# Substitutions in a minibinder against a Corallococcus PD(D/E)XK endonuclease domain-containing protein

The surface covered by this binder was mostly helical, with hydrophobic side chains among charged ones and further contributions from strands and loops. It belonged to a PD(D/E)XK endonuclease domain-containing protein from Corallococcus, of which the sequence below may represent one domain.

Target: MMESHSGTNPDSQPRFDFAIHDRKGQTKALVQVKARLGTTRGWAAKYWLKLDALGQRPNADYFLLVTPEKLYVWKIARAKTEGTPTRVLDTSVVLNSYFKRLGTGPEGIKPLAFNMLVGAWLDDLTTAASPGTENEELARTGLLRAIAGGAIREEPV

The 91-residue minibinder met this surface with its third and fourth helices.

Starting design: MTKEEQIKVAREQRDNLLSLQSNKEVRKTIRKLFYYYIKFLETGDIKYLYRFKRTFRKLYKLEFSLPPADQKKLQQNFLKIFDSFEEVINS

The two are predicted to dock like this:
Amino acid sequence: MMESHSGTNPDSQPRFDFAIHDRKGQTKALVQVKARLGTTRGWAAKYWLKLDALGQRPNADYFLLVTPEKLYVWKIARAKTEGTPTRVLDTSVVLNSYFKRLGTGPEGIKPLAFNMLVGAWLDDLTTAASPGTENEELARTGLLRAIAGGAIREEPV
Amino acid sequence: MTKEEQIKVAREQRDNLLSLQSNKEVRKTIRKLFYYYIKFLETGDIKYLYRFKRTFRKLYKLEFSLPPADQKKLQQNFLKIFDSFEEVINS
Repeated sequence: MMESHSGTNPDSQPRFDFAIHDRKGQTKALVQVKARLGTTRGWAAKYWLKLDALGQRPNADYFLLVTPEKLYVWKIARAKTEGTPTRVLDTSVVLNSYFKRLGTGPEGIKPLAFNMLVGAWLDDLTTAASPGTENEELARTGLLRAIAGGAIREEPV
Repeated sequence: MTKEEQIKVAREQRDNLLSLQSNKEVRKTIRKLFYYYIKFLETGDIKYLYRFKRTFRKLYKLEFSLPPADQKKLQQNFLKIFDSFEEVINS
């Protein structure tokens, strides 16, 4: 009989906006999108610590917290007790072409549009043969190798 | 706004977008995009929202294969579609 008191009961697991699977179908990254301006590294650390304290720590190699201005990346095996992200990147650089194609900027984008735009970006990351220069810093985390040839998933099950 | 009115608006948006595009695969993808949007409006079933999102990502990729003028026609309408859908979700 499976016990449900681990704090990781499947029905109680947090539903992240995206999961990214590798070529073998293994979950490599979990992604949460927050269309919120004015976030900081400290805010992101508190977000991570709250998940951890609630037994909802992302079960993957990477966790991404994506806001219109900042992209926070954790290599989960190396997460610090303070919860600080492994890397903080500028979303306006990483997603520049996506914002331009949609005709909006970080300040004006609404939650659904931002979620759709992030989804398009993540899908391209799994299928692109070569990342652009805007993704060089993200590539240094090892994320792009980990997810290459994979796929994104949105459906909670 | 009623569900029937929302579906009517969605059909008008679909037909408008189809009138602006001649590429066969793009038109097929637009029809599928709005099929899932309307199914979500009709049923409330979240699986259609996810199918809508996947179909949008396909359309977004197909954009690069279009002449620049056709790309701009799609781009000018994406935010309108998302704003309409955001209003539906929040109502």

All structures were computed rather than measured, as was every judgment of whether a substitution strengthened, weakened or preserved binding. Each mutant was made from and compared with the current lead, initially the starting design.

## F64→L

Binder F64, in helix 3, lay against target R101. When F64→L was introduced, the predicted complex was much tighter, and this mutant became the current lead. Leucine kept the contact, while binder K61 gained a salt bridge to target D124. Leucine may have let the helix settle more favorably.

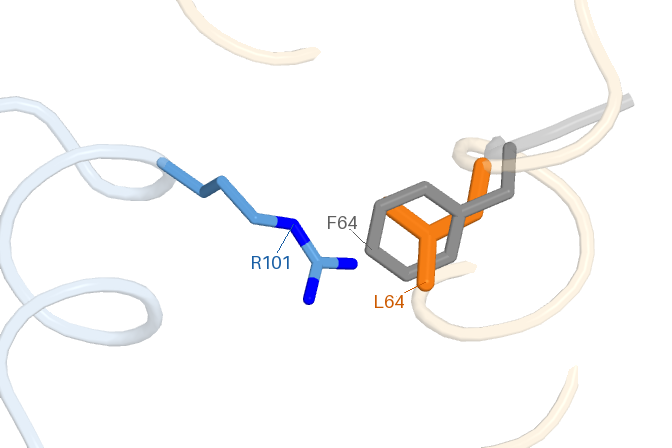
F64→L beside target R101, with the old side chain gray, the new one orange and the target residue blue. Throughout, dashed lines are the polar contacts of just the one model drawn; a bond that most other predictions lack is treated as absent in the text.

## I7→K

Binder I7, in helix 1, made no steady contact with the target. The computed verdict on I7→K was neutral, and isoleucine stayed. Lysine found no steady partner either, presumably because the position lay outside the interface.

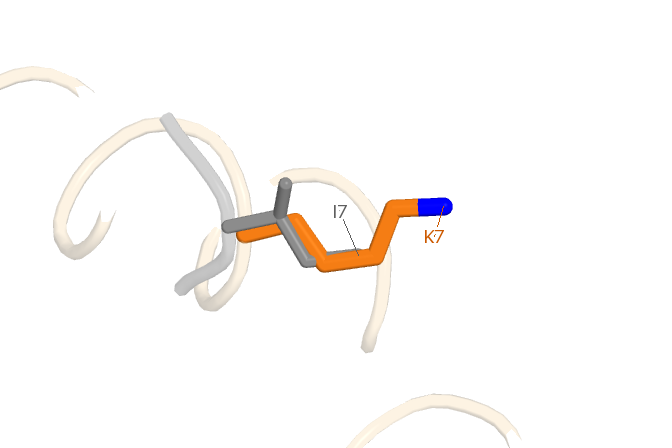
I7→K, with no target residue close enough to be drawn.

## F78→Y

Binder F78, in helix 4, rested on target L102. F78→Y was predicted to leave the binder holding more tightly, and it was carried forward. Tyrosine preserved the contact, and binder R57 gained one with target D123. The added hydroxyl formed no hydrogen bond to the target, so the benefit may have been indirect.

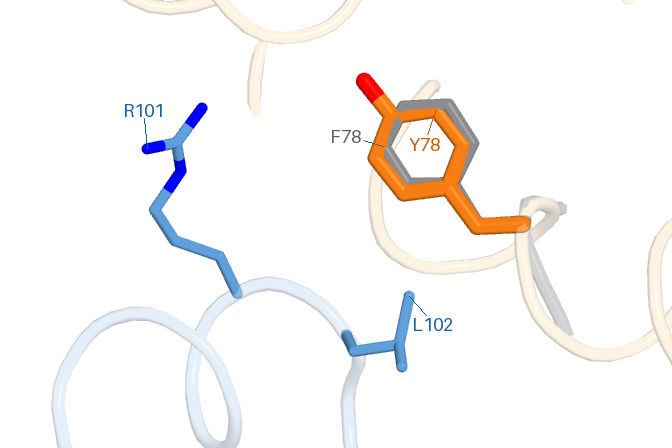
F78→Y with target R101 and L102.

## Y60→Q

Binder Y60, in helix 3, nestled against target Y98, R101 and A120. It hydrogen-bonded to the backbone of Y98 and, through its own backbone, to R101. In the Y60→Q mutant, the modelled hold was weaker, so tyrosine remained. Glutamine only grazed target R101 and A120, and binder L64 and I89 lost their contacts with target R101 and L112, respectively. A flexible amide probably could not replace the ring's broad packing surface.

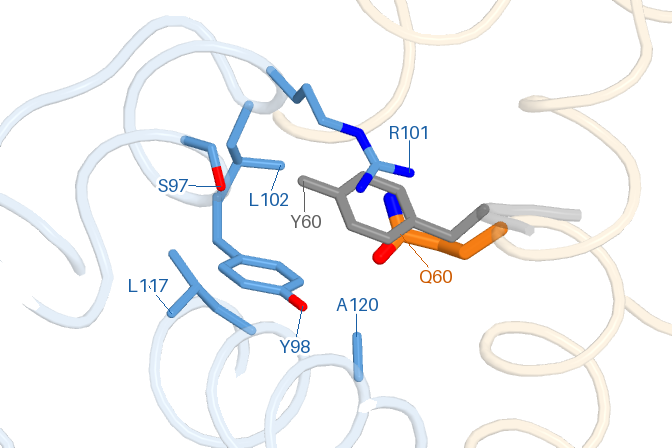
Y60→Q among target residues including Y98, R101 and A120.

## Q75→K

Binder Q75, in helix 4, leaned on target R101. With Q75→K, the predicted complex was much weaker, and the mutant was set aside. Lysine still touched that arginine, while binder F85 lost contact with target L112. Repulsion between the adjacent lysine and arginine was a likely cause.

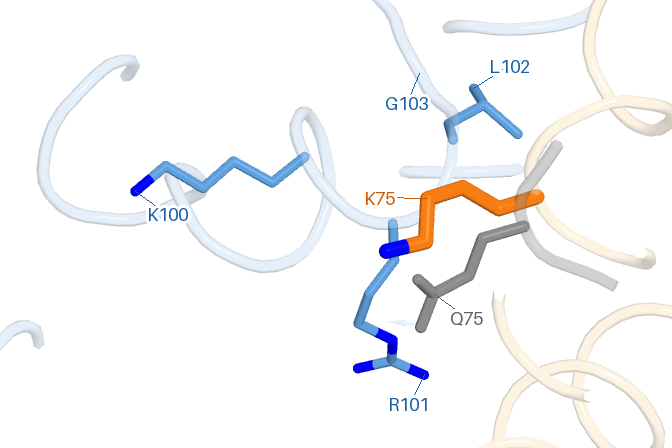
Q75→K near target K100, R101, L102 and G103.

## Y50→F

Binder Y50, in helix 3, lay along target loop residues E154, E155 and P156. For Y50→F, the predicted verdict was neutral, and the current lead stood. Phenylalanine touched only E154, and binder I89 parted from target L112. Apparently neither the hydroxyl nor the wider loop contact contributed much.

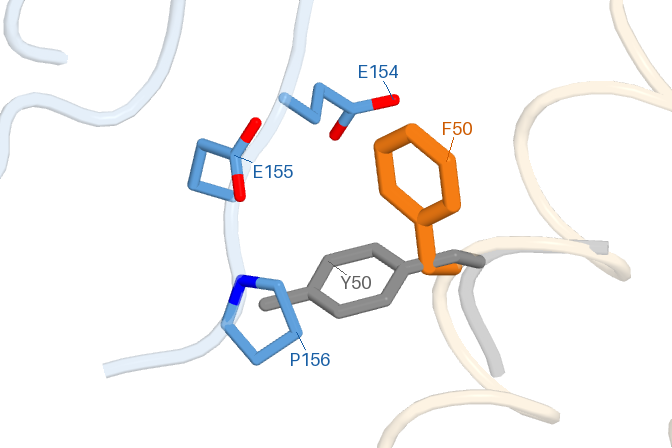
Y50→F beside target E154, E155 and P156.

## Y78→L

Binder Y78 contacted target L102. Y78→L left predicted binding about as tight as before, and tyrosine was retained. Leucine only brushed L102. Binder D83 gained packing against target K110, whereas binder K53, F82 and F85 lost contacts with target M116, L102 and L112, respectively. A ring seemed dispensable here, although the contacts did not explain why these losses cost so little.

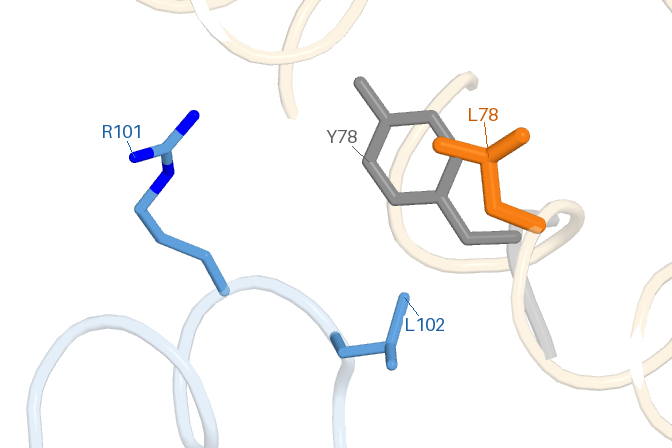
Y78→L with target R101 and L102.

## F82→Q

Binder F82, in helix 4, sat among target L102, A113 and M116. In the F82→Q mutant, the computed hold was far weaker, and phenylalanine was kept. The mutant could not be placed reliably on the target, so its contacts were unknown. A polar amide probably suited this hydrophobic patch poorly.

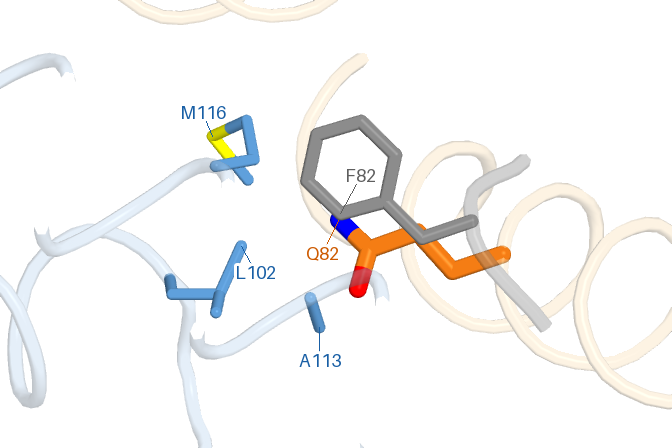
F82→Q with target L102, A113 and M116.

## E63→T

Binder E63, in helix 3, formed a salt bridge with target R101. When E63→T was introduced, the modelled complex was much weaker, and the substitution was dropped. Threonine had no steady target partner. Binder Y60 also lost its backbone hydrogen bond to R101, and binder Y50 and Y78 separated from target P156 and L102, respectively. Glutamate may have both balanced the arginine's charge and positioned it for neighboring contacts.

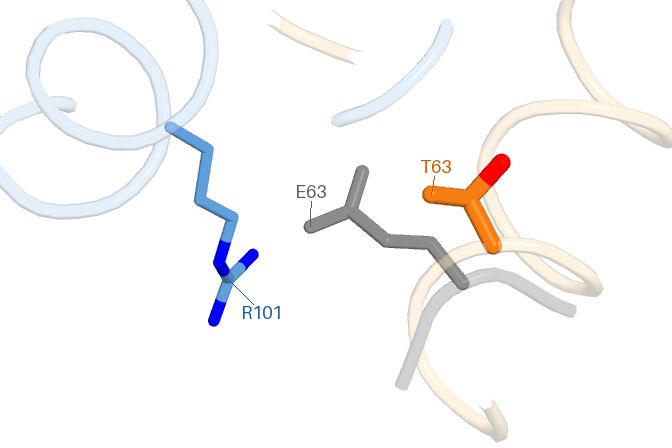
E63→T beside target R101.

## R57→H

Binder R57, in helix 3, stretched across target G119, A120, D123 and I152 and formed a salt bridge with target E154. The computed verdict on R57→H was a loss, so arginine stayed. Histidine retained only G119 and A120, hydrogen-bonding to the latter's backbone. Binder R54 gained a hydrogen bond to the backbone of target I152, and binder Y60 reached target L117. These additions apparently could not replace arginine's reach and charge.

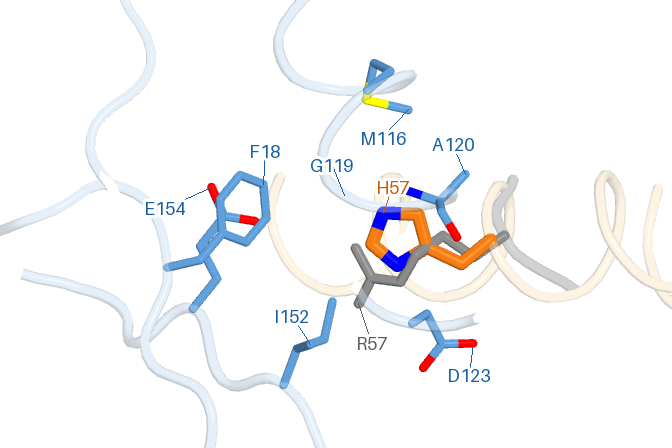
R57→H among target residues including G119, A120, D123, I152 and E154.

## L64→Y

Binder L64 rested against target R101. L64→Y was predicted to leave binding about equally tight, and leucine remained. Tyrosine touched R101, and both it and binder Y60 gained hydrogen bonds to that arginine. Binder Y50 gained one to the backbone of target E155. However, Y60 lost its bond to target Y98, and binder I89 left target L112. Since tyrosine matched leucine where phenylalanine had not, bulk alone seemed an inadequate explanation; the hydroxyl may have offset a cost of the ring.

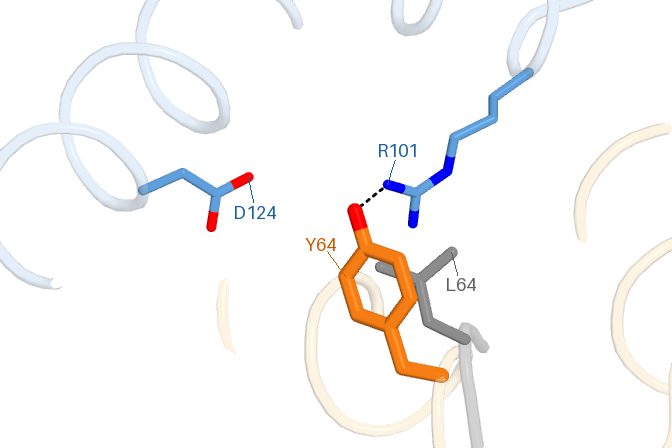
L64→Y with target R101 and D124.

## F52→I

Binder F52, in helix 3, pressed against target M116. In the F52→I mutant, the predicted hold was far weaker, and the current lead stood. Isoleucine scarcely reached the methionine. Although binder E86 gained contact with target K110, binder K53, R57 and K61 lost interactions with target N115, D123 and D124, respectively. The shorter, branched side chain may have unsettled the seating of helix 3.

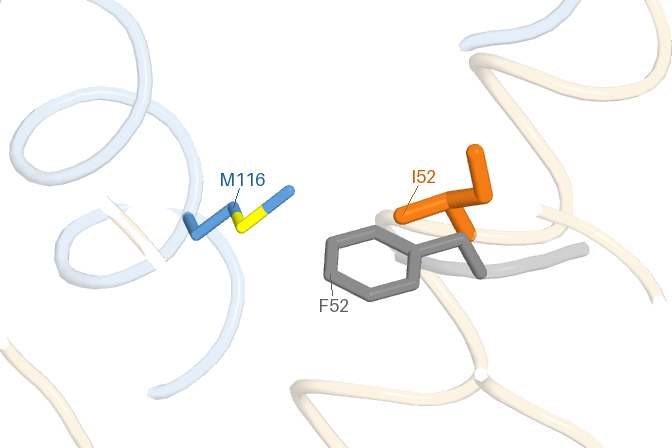
F52→I beside target M116.

## Y78→D

Binder Y78 lay against target L102. With Y78→D, the computed complex was much weaker, so tyrosine was kept. Aspartate still touched L102, while binder R57 lost contact with target D123. Because leucine had been tolerated, the likely problem was placing a charge against a hydrophobic side chain, more than removing the ring.

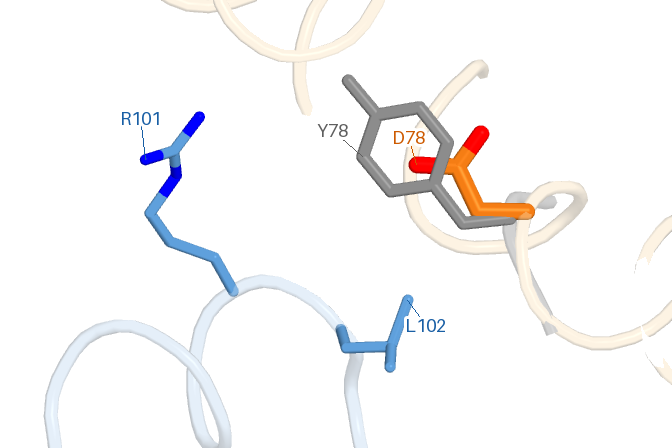
Y78→D with target R101 and L102.

## L79→S

Binder L79, in helix 4, touched target L102 and T104. The predicted verdict on L79→S was neutral, and leucine stayed. Serine merely skimmed both residues, and binder R57 lost contact with target D123. Meanwhile, binder Y60 gained a hydrogen bond to the backbone of target L102 and contact with target L117, and binder E86 met target K110. These gains may have compensated.

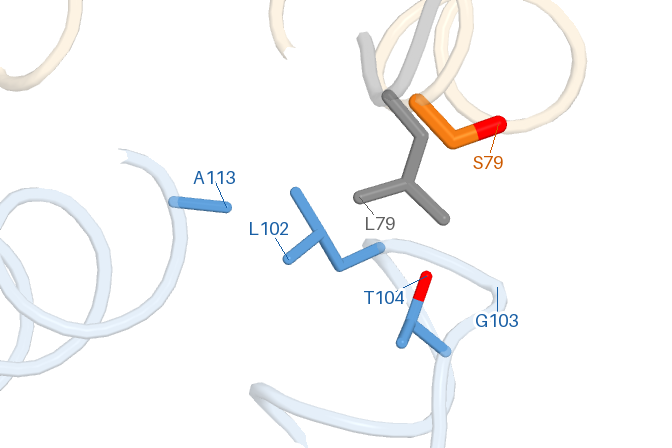
L79→S near target L102, G103, T104 and A113.

## F85→I

Binder F85, in helix 4, rested on target L112. F85→I was predicted to leave the binder attached more tightly, and this mutant became the current lead. Isoleucine kept the contact with L112, while binder I89 lost its own. The contacts did not explain the gain, though a compact aliphatic side chain may have fitted more comfortably.

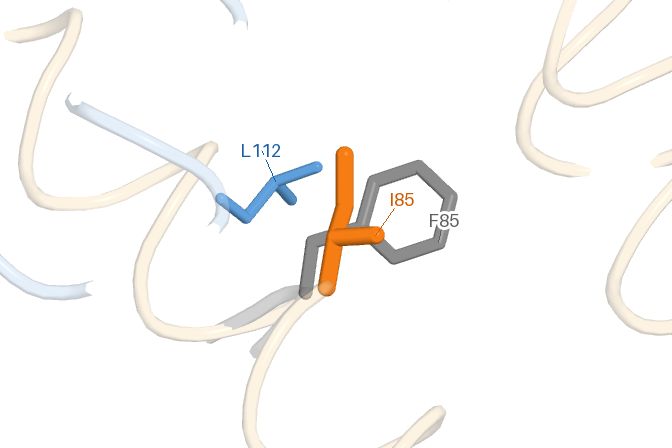
F85→I beside target L112.

## F82→R

Binder F82 still contacted target L102, A113 and M116. In the F82→R mutant, the modelled hold was far weaker, and the substitution was discarded. No dependable bound arrangement emerged. As with glutamine, the likely cause was a polar group replacing a ring on a hydrophobic surface.

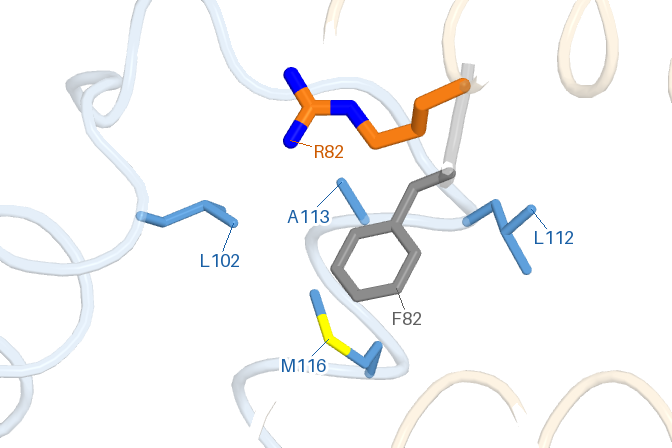
F82→R with target L102, L112, A113 and M116.

## The design carrying F64→L, F78→Y and F85→I

The best design combined these three substitutions. It was predicted to bind far better than the starting design, and its interface was modelled with confidence.

Final design: MTKEEQIKVAREQRDNLLSLQSNKEVRKTIRKLFYYYIKFLETGDIKYLYRFKRTFRKLYKLELSLPPADQKKLQQNYLKIFDSIEEVINS

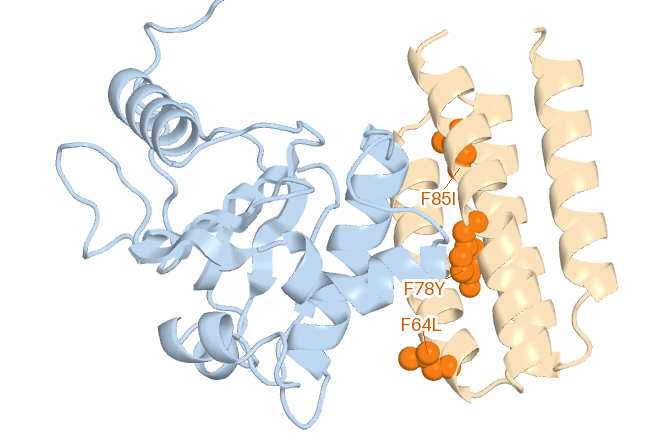
The whole final complex, with the target pale blue, the binder pale orange and side chains differing from the start as orange spheres.

## What this target wants from a binder

The predictions favored hydrophobic cover for target L102, A113 and M116, supplied by binder F82 and, at M116, by binder F52. Around target R101, they favored a binder with glutamate at 63, tyrosine at 60, uncharged glutamine at 75, and leucine or tyrosine over phenylalanine at 64. Long, positive arginine at binder position 57 suited target E154, and isoleucine at 85 suited target L112. Tyrosine and leucine served about equally at 78, while binder positions 7, 50 and 79 tolerated the substitutions tried.

The predictions disfavored polar or charged side chains at binder position 82, negative charge at 78, positive charge at 75, and the shorter replacements tried at 52, 57, 60 and 63. Keeping a contact was not enough: binder K75 and D78 both still touched their target partners, yet each sharply lowered predicted binding.